# Substitutions in a minibinder against Bacillus pectinesterase

The target was pectinesterase from Bacillus.

Target sequence: MSGDRAVFKQIRVLGYQDTLYATGTGRQYYENCYIEGTVDFIFGSATAVFKRAEIKSLGNGYITAASTTEAQSYGYVFMDSTLKKGTAAAQSVYLGRPWRPHSAVTFLHTKMDDHVKAEGWHNWDNRDNERTARYKEFGSTGAGSSPANRKMVNHFNPK

Starting binder sequence: EYKFVYYFRRGGVIVKPIIIILDAEDEEELRRNGRLLIEQALSYPFQPPDRIELDGKVVYRVKR

The predicted pose of the binder on its target:
Amino acid sequence: MSGDRAVFKQIRVLGYQDTLYATGTGRQYYENCYIEGTVDFIFGSATAVFKRAEIKSLGNGYITAASTTEAQSYGYVFMDSTLKKGTAAAQSVYLGRPWRPHSAVTFLHTKMDDHVKAEGWHNWDNRDNERTARYKEFGSTGAGSSPANRKMVNHFNPK
Amino acid sequence: EYKFVYYFRRGGVIVKPIIIILDAEDEEELRRNGRLLIEQALSYPFQPPDRIELDGKVVYRVKR
């Protein structure tokens, strides 16, 4: 059961577009980490948990571009984290957009600064993604928290 | 602590590098985690790094 997990503690990842390619078949854990970027800066197919992460946006863009497969129960999960407004403007950053059908991203107990757009998610200019994307959040706080206005959001399932 | 710098070429243009600063409790964990990060980056089928430096020294270069 174990032995296929990767744990990164105190990692800092600095880039702009396509910064952290979190992919593969194993489970990944990023704890107390710092990640910055602009467009699709956390992308890939991994099942990955980001706990107590600081995620900083340096400009207009998209925090995630998950390519989670339909068979994976989870893609990216951010918990107890902060989405920080770096040099990005207010209401200029999406939580993510689906690189592939069935992409999954969940935010739990995460503080969001005012750079996060109220609609939250973008469909990558393909309306079919609106039917397959698995986007969830629970316990979001901060000026960028806008649960009533999110698009493409599935019912919360805490399991 | 390791400092990785990933360099890329896209259409003949050099793009901004990615910088990863990685720490760990002991040296074995640091090397294992560093290798996993490199392997993950190199698995991107469309635009893997052209060159990777660790603390200023080249540890990977694409072959043609």

All structures and binding effects described here were predicted by computer, and none was measured in a laboratory.

## 1. Binder positions 10 and 37

The first variant combined Arg10 to Met with Leu37 to Phe, and predicted binding was sharply reduced. Strand position 10 made no steady target contact either way. In the binder's helix, Leu37 had packed against target Phe8 and Ile11, and Phe also reached target Leu20. However, binder Ile20 lost target Ile11, and binder Gln40 lost its hydrogen bond to the backbone of target Thr23. The ring may have displaced its neighbors, though neither substitution was tested alone.

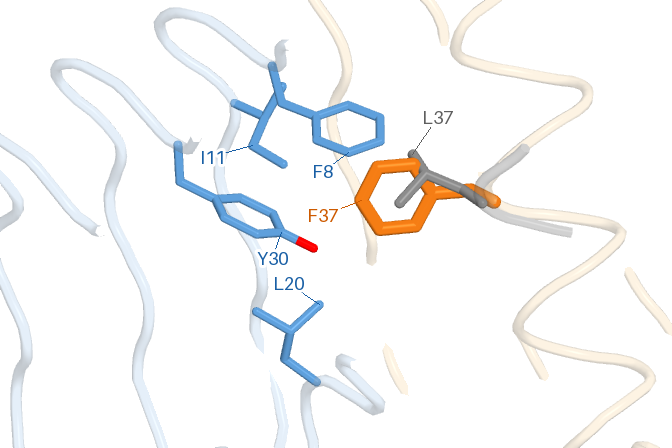
Leu37 to Phe beside target Phe8, Ile11, Leu20 and Tyr30, with the old side chain gray, the new one orange and target residues blue. Here and below, any dashes link polar atoms that lie close in one sampled model; the text goes by what most predictions agree on, which may be fewer bonds.

## 2. Binder positions 18 and 39

Ile18 to Val with Glu39 to Lys improved predicted binding, and this variant became the working design. Val18, in the binder's second strand, rested against target Thr19 as Ile had. Helix position 39 had no lasting contact before or after. The smaller Val may have fitted more comfortably, or the charge reversal may have helped, but the contacts did not show which.

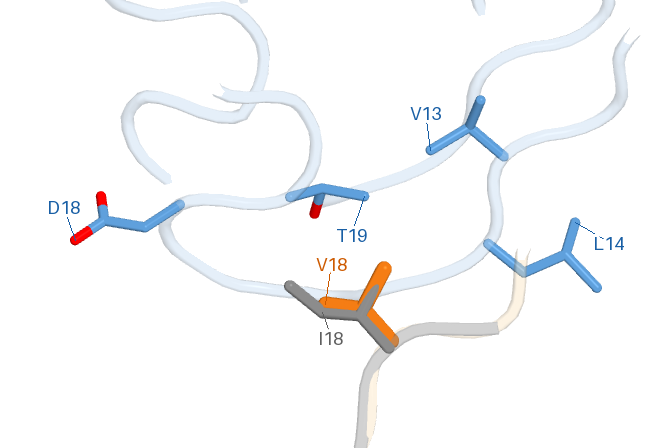
Ile18 to Val near target Val13, Leu14, Asp18 and Thr19.

## 3. Binder position 62

With Val62 to Ala, predicted binding was essentially unchanged, so the working design stayed as it was. Neither side chain engaged the target from this loop. A salt bridge between binder Glu25 and target Lys9 disappeared without apparent cost.

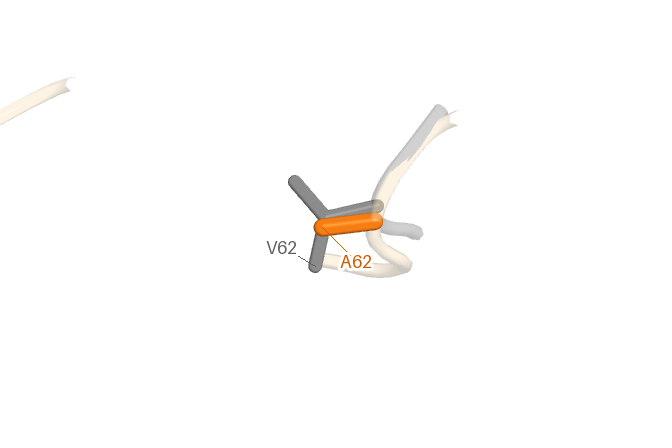
Val62 to Ala, with no target residue close enough to be drawn.

## 4. Binder positions 17, 44 and 57

A variant carrying Pro17 to Lys, Tyr44 to Asn and Lys57 to Arg was superior by the score and became the working design. In its loop, Tyr44 had hydrogen-bonded to target Asp18 and packed against target Tyr21, Phe43 and Trp99. Asn kept only Tyr21. Position 17 still grazed target Leu14 and Gly15, and position 57 made no steady contact.

Meanwhile, binder Lys16 traded packing on target Tyr16 for a hydrogen bond to the backbone of target Asp18. Proline lacks a backbone NH and suits strands poorly, so its removal may have helped the second strand settle, although the credit could not be divided.

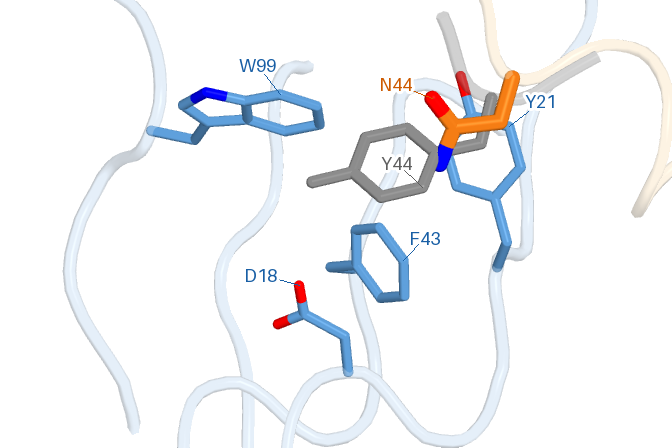
Tyr44 to Asn with target Asp18, Tyr21, Phe43 and Trp99.

## 5. Binder positions 20 and 21

Ile20 to Gln together with Ile21 to Gly reduced predicted binding. Ile20 had packed against target Ile11 and Val13, while Ile21 had lain against target Arg12 and paired with its backbone. Gln20 took over the Arg12 contacts, Gly21 only brushed the target, and binder Ile19 lost its backbone hydrogen bond to target Leu14. This suggested that the strand slipped out of register after losing two β-branched residues, which favor strand geometry.

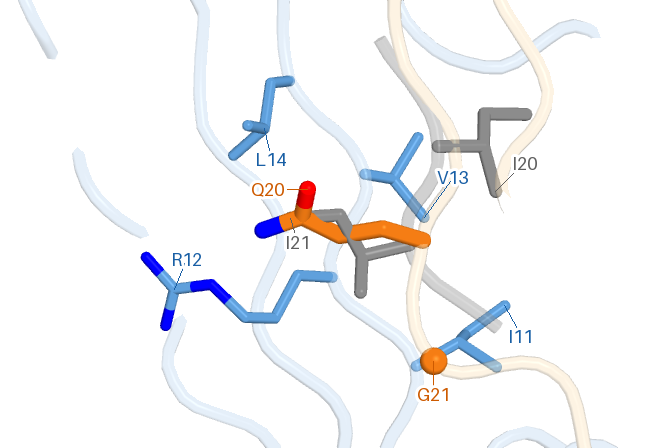
Ile20 to Gln and Ile21 to Gly along target Ile11, Arg12, Val13 and Leu14.

## 6. Binder positions 20, 33 and 36

Combining Ile20 to Asp, Asn33 to Pro and Leu36 to Glu gave a variant that was far inferior by the score. Asp20 formed a salt bridge and a backbone hydrogen bond with target Arg12, but gave up the packing on target Ile11 and Val13. In the helix, Pro33 and Glu36 still touched target Phe8, but Asn33's hydrogen bond to the backbone of target Val7 was gone. Charges on a hydrophobic surface and a proline within a helix were both plausible costs.

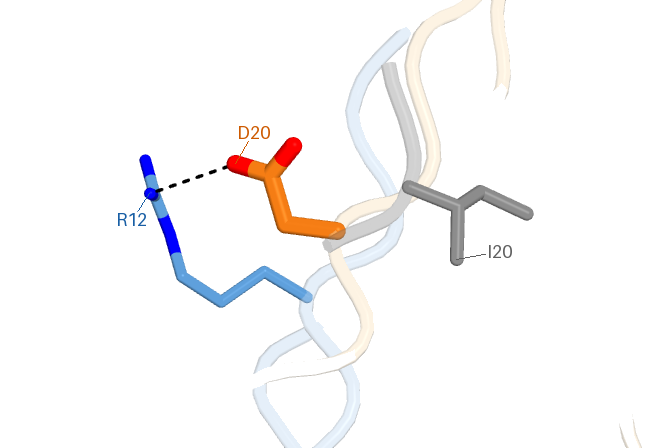
Ile20 to Asp beside target Arg12, with the old binder laid onto the new pose.

## 7. Binder positions 18, 29 and 37

Val18 to Lys, Glu29 to Leu and Leu37 to Gln together reduced predicted binding. Lys18 stayed against target Thr19 and added a hydrogen bond to its backbone, while binder Lys16 lost its bond to target Asp18. Gln37 kept target Phe8, lost Ile11 and hydrogen-bonded to target Tyr30. Leu29 lost a faint contact with target Val7. The new polar contacts may not have repaid the cost of shedding water.

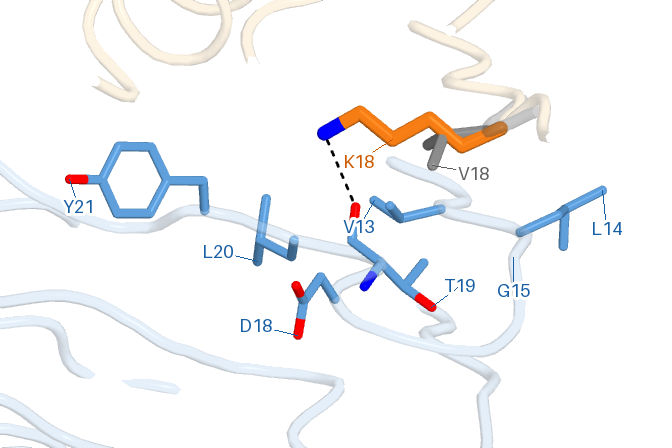
Val18 to Lys among target residues including Val13, Asp18, Thr19 and Tyr21.

## 8. Binder positions 16 and 37

Lys16 to Arg with Leu37 to Lys left predicted binding about the same, and neither was kept. Arg16 retained the hydrogen bond to the backbone of target Asp18 and added one to target Gln17. Lys37 gave up target Ile11 but packed against target Phe8, Leu20 and Tyr30, also hydrogen-bonding to Tyr30. Binder Gln40 shifted from target Tyr21 and Ala22 toward Thr23. Lysine's long carbon chain may have partly stood in for leucine.

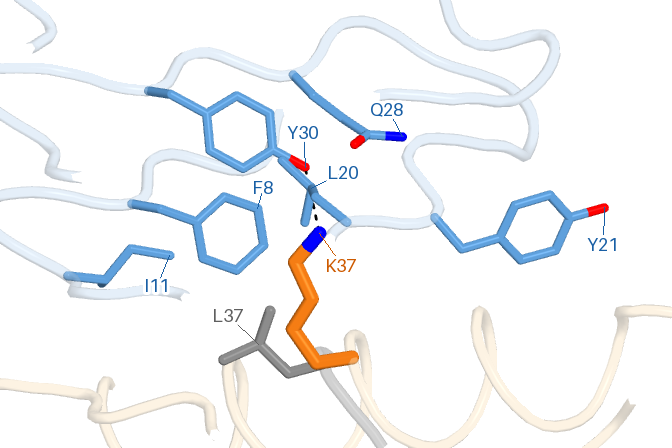
Leu37 to Lys near target Phe8, Ile11, Leu20 and Tyr30.

## 9. Binder positions 22 and 40

The variant with Leu22 to Phe and Gln40 to Phe was inferior by the score. Strand position 22 packed against target Ile11 either way. From the helix, Gln40 had hydrogen-bonded to the backbones of target Tyr21 and Thr23 and to target Gln28 and Tyr30. Phe40 merely packed against target Phe8 and Gln28. Losing that polar network was the likelier cause, since a phenyl ring could not replace it.

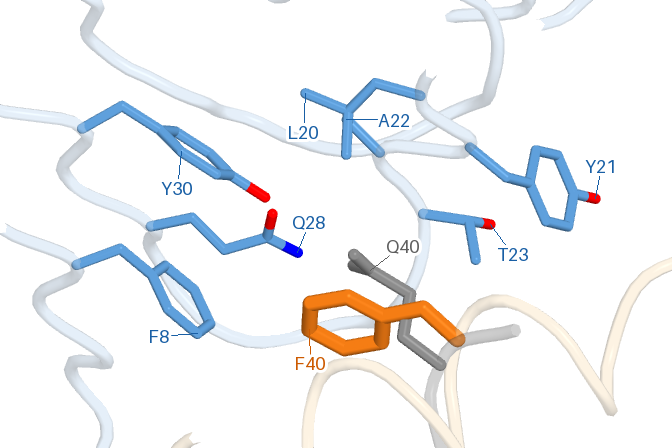
Gln40 to Phe with target Phe8, Tyr21, Thr23, Gln28 and Tyr30.

## 10. Binder position 47

Gln47 to Leu improved predicted binding on its own and entered the working design. The contacts did not explain the gain. Gln47 had only skimmed target Asp18 from its loop, Leu made no steady contact, and binder Gln40 lost its hydrogen bond to target Tyr30.

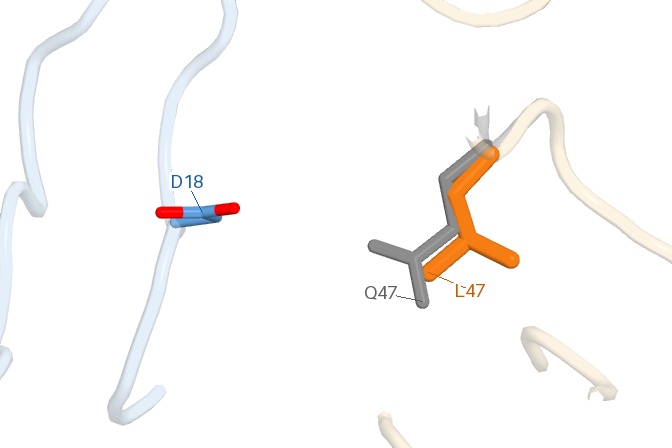
Gln47 to Leu near target Asp18.

## 11. Binder positions 19, 21 and 40

After Ile19 to Thr, Ile21 to Phe and Gln40 to Asn, predicted binding was reduced. Both strand residues kept their backbone pairing with target Leu14 and Arg12, and Phe21 added packing on Leu14. Asn40, however, only touched target Thr23 and made none of glutamine's hydrogen bonds. The same amide on a chain one carbon shorter apparently could not reach its partners.

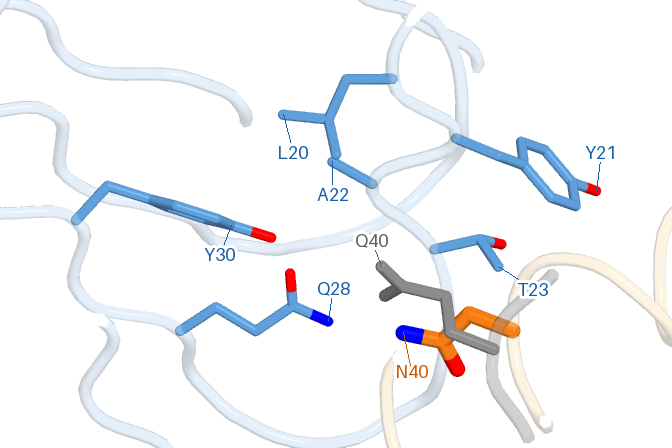
Gln40 to Asn facing target Tyr21, Ala22, Thr23 and Gln28.

## 12. Binder positions 18, 23 and 40

Val18 to Leu, Asp23 to Lys and Gln40 to Tyr made a variant inferior by the score. Leu18 still met target Thr19, and loop position 23 remained at the fringe of target Lys9 and Gln10. Tyr40 packed against target Phe8 and Gln28 and hydrogen-bonded to Gln28, but lost the backbones of target Tyr21 and Thr23. Its hydroxyl seemed an incomplete replacement for the amide.

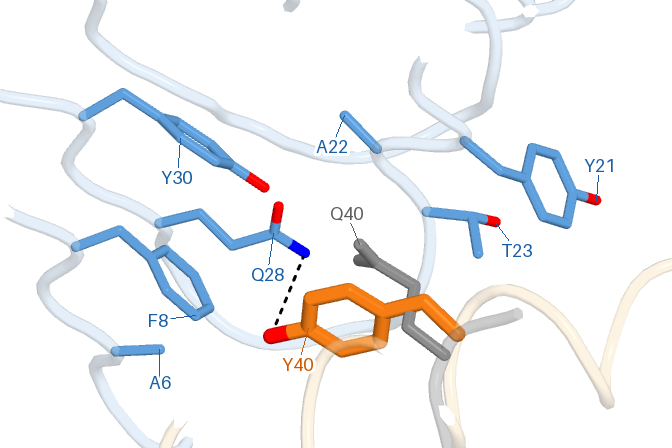
Gln40 to Tyr among target Phe8, Tyr21, Thr23 and Gln28.

## 13. Binder position 36

Predicted binding was effectively unchanged by Leu36 to Phe, and the working design kept Leu. The leucine had touched target Met1 and Phe8, whereas Phe lay against target Ala6, Phe8 and Gln28. This part of the surface evidently had room for a ring, without a clear benefit from it.

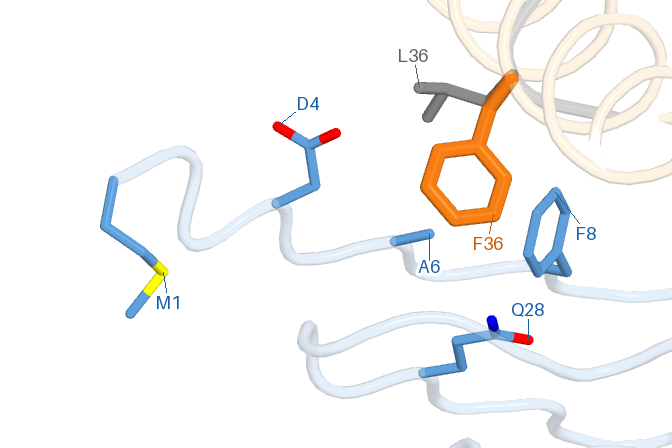
Leu36 to Phe with target Met1, Asp4, Ala6, Phe8 and Gln28.

## 14. Binder positions 20, 36 and 43

Ile20 to Leu, Leu36 to Val and Ser43 to Glu reduced predicted binding. Ile20 had packed against target Val13, but Leu only grazed it. Val36 kept target Phe8 and lost Met1, while binder Asn33 lost its bond to the backbone of target Val7. Position 43 stayed marginal to the interface. Both hydrophobic substitutions may have loosened the fit, with β-branching removed from the strand and added to the helix, where it is less favorable.

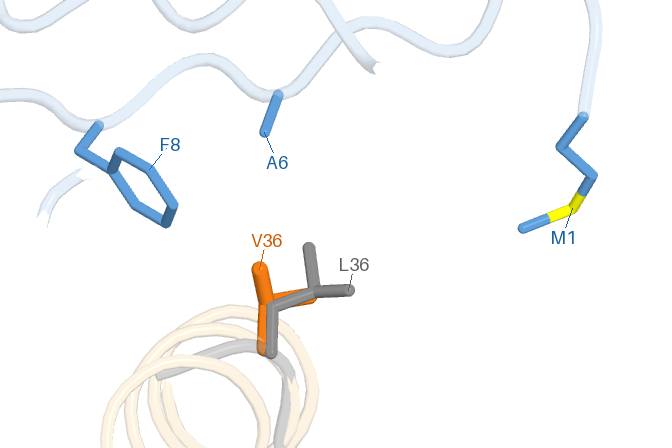
Leu36 to Val beside target Met1, Ala6 and Phe8.

## 15. Binder positions 18 and 29

Pairing Val18 to Phe with Glu29 to Ile proved inferior by the score. Phe18 packed against target Thr19 as Val had, and position 29 made no steady contact in either form. The contacts offered no explanation, though the larger ring gained no new partner.

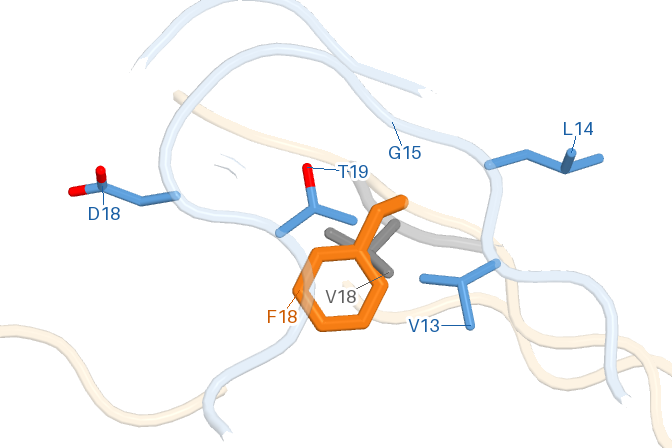
Val18 to Phe near target Val13, Leu14, Asp18 and Thr19.

## 16. Binder positions 20, 21 and 40

With Ile20 to Gln, Ile21 to Tyr and Gln40 to Ser, predicted binding was reduced. Gln20 still touched target Val13. Tyr21 preserved the pairing with target Arg12 and reached target Leu14, which binder Ile19 stopped packing against. Ser40 hydrogen-bonded to the backbone of target Tyr21 but lost Ala22, Thr23 and Gln28, probably because it was too short to span the site.

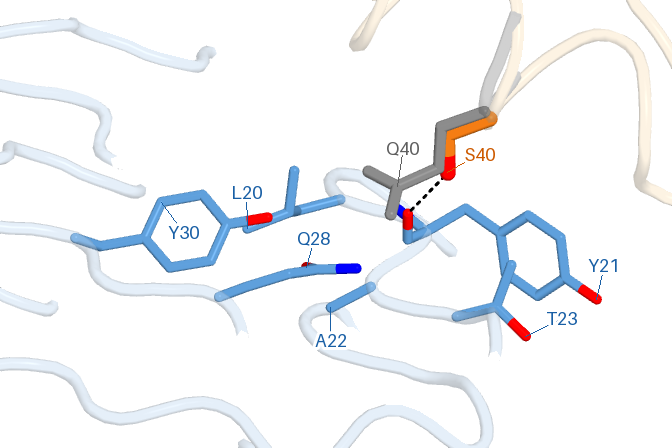
Gln40 to Ser facing target Tyr21, Ala22, Thr23 and Gln28.

## 17. Binder positions 16 and 23

Lys16 to Arg with Asp23 to Thr was inferior by the score. Arg16 exchanged the bond to the backbone of target Asp18 for a salt bridge with that residue and a bond to the backbone of target Gln17. Thr23 hydrogen-bonded to the backbones of target Lys9 and Gln10, which Asp had only approached. These additions did not explain the decline, though losing a negative charge near target Lys9 may have mattered.

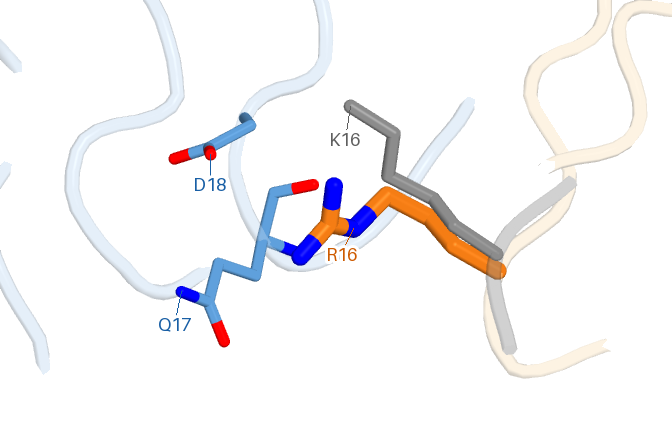
Lys16 to Arg with target Gln17 and Asp18.

## 18. Binder positions 1, 8, 26 and 36

Glu1 to Met, Phe8 to Tyr, Asp26 to Ser and Leu36 to Phe together improved predicted binding, giving a new working design. Binder positions 1, 8 and 26 had no steady target contact before or after. Phe36 again exchanged target Met1 for Ala6 and Gln28 while keeping target Phe8. Binder Asp23 gained packing on target Gln10, and binder Ile21 lost packing on target Arg12. Since Phe36 alone had been neutral, the gain probably involved the other substitutions, perhaps through the binder's fold or charge.

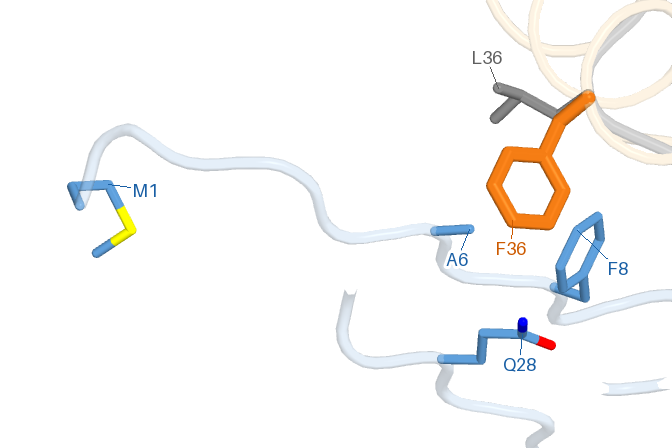
Leu36 to Phe against target Met1, Ala6, Phe8 and Gln28.

## 19. Binder positions 40 and 45

Gln40 to Val with Pro45 to Leu reduced predicted binding. Val40 still packed against target Tyr21, but its side chain could form none of glutamine's hydrogen bonds, a likely cause of the decline. Leu45 lost a glancing contact with the same tyrosine, and binder Asp23 lost its backbone pairing with target Gln10.

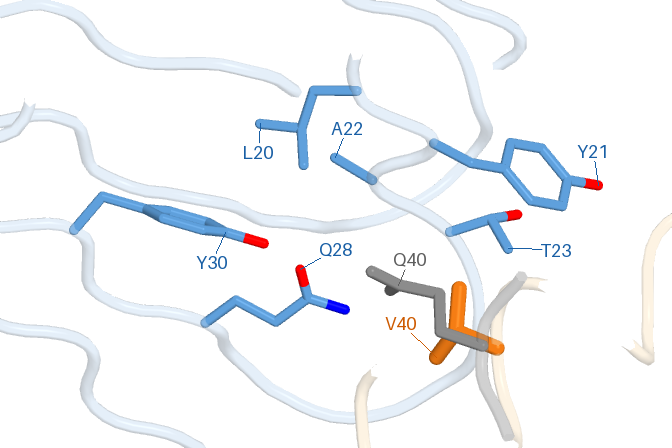
Gln40 to Val facing target Tyr21, Ala22, Thr23 and Gln28.

## The final design and what the predictions favored

The best design was variant 18, which also carried the substitutions from variants 2, 4 and 10. It was far superior to the starting design by the score, and its interface was predicted with confidence.

Final binder sequence: MYKFVYYYRRGGVIVKKVIIILDAESEEELRRNGRFLIKQALSNPFLPPDRIELDGRVVYRVKR

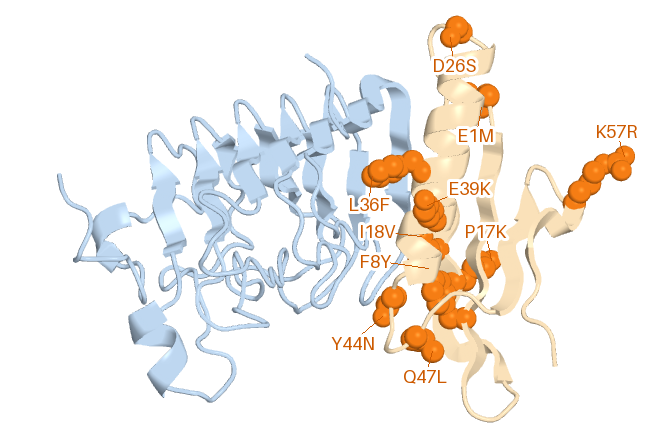
The whole final complex, with the target pale blue, the binder pale orange and side chains that differ from the start as orange spheres.

The predictions favored a binder strand paired with the target's edge, with binder Ile19, Ile21 and Asp23 making backbone hydrogen bonds to target Leu14, Arg12 and Gln10. Hydrophobic side chains suited this stretch: binder Ile20 covered target Ile11 and Val13, Leu22 met Ile11, and a compact Val18 rested on Thr19. Just before them, binder Lys16 bonded to the backbone of target Asp18.

In the helix, they favored Asn33 bonding to the backbone of target Val7, with Leu or Phe at 36 and Leu at 37 covering target Phe8, although Lys37 was tolerated in one pairing. The most consistent preference was for Gln40, whose amide reached target Tyr21, Thr23 and Gln28. Every variant replacing it fared worse, though each carried other substitutions. In the following loop, Asn44 sufficed against target Tyr21, and binder Phe46 touched target Trp99.

On the same combined evidence, the predictions argued against replacing Ile20 or Asp23, enlarging Val18, or introducing Gly21, Pro33, Glu36 or Phe37. An extra hydrogen bond or salt bridge was no reliable sign of better predicted binding, especially where strand pairing, hydrophobic packing or the Gln40 network was lost.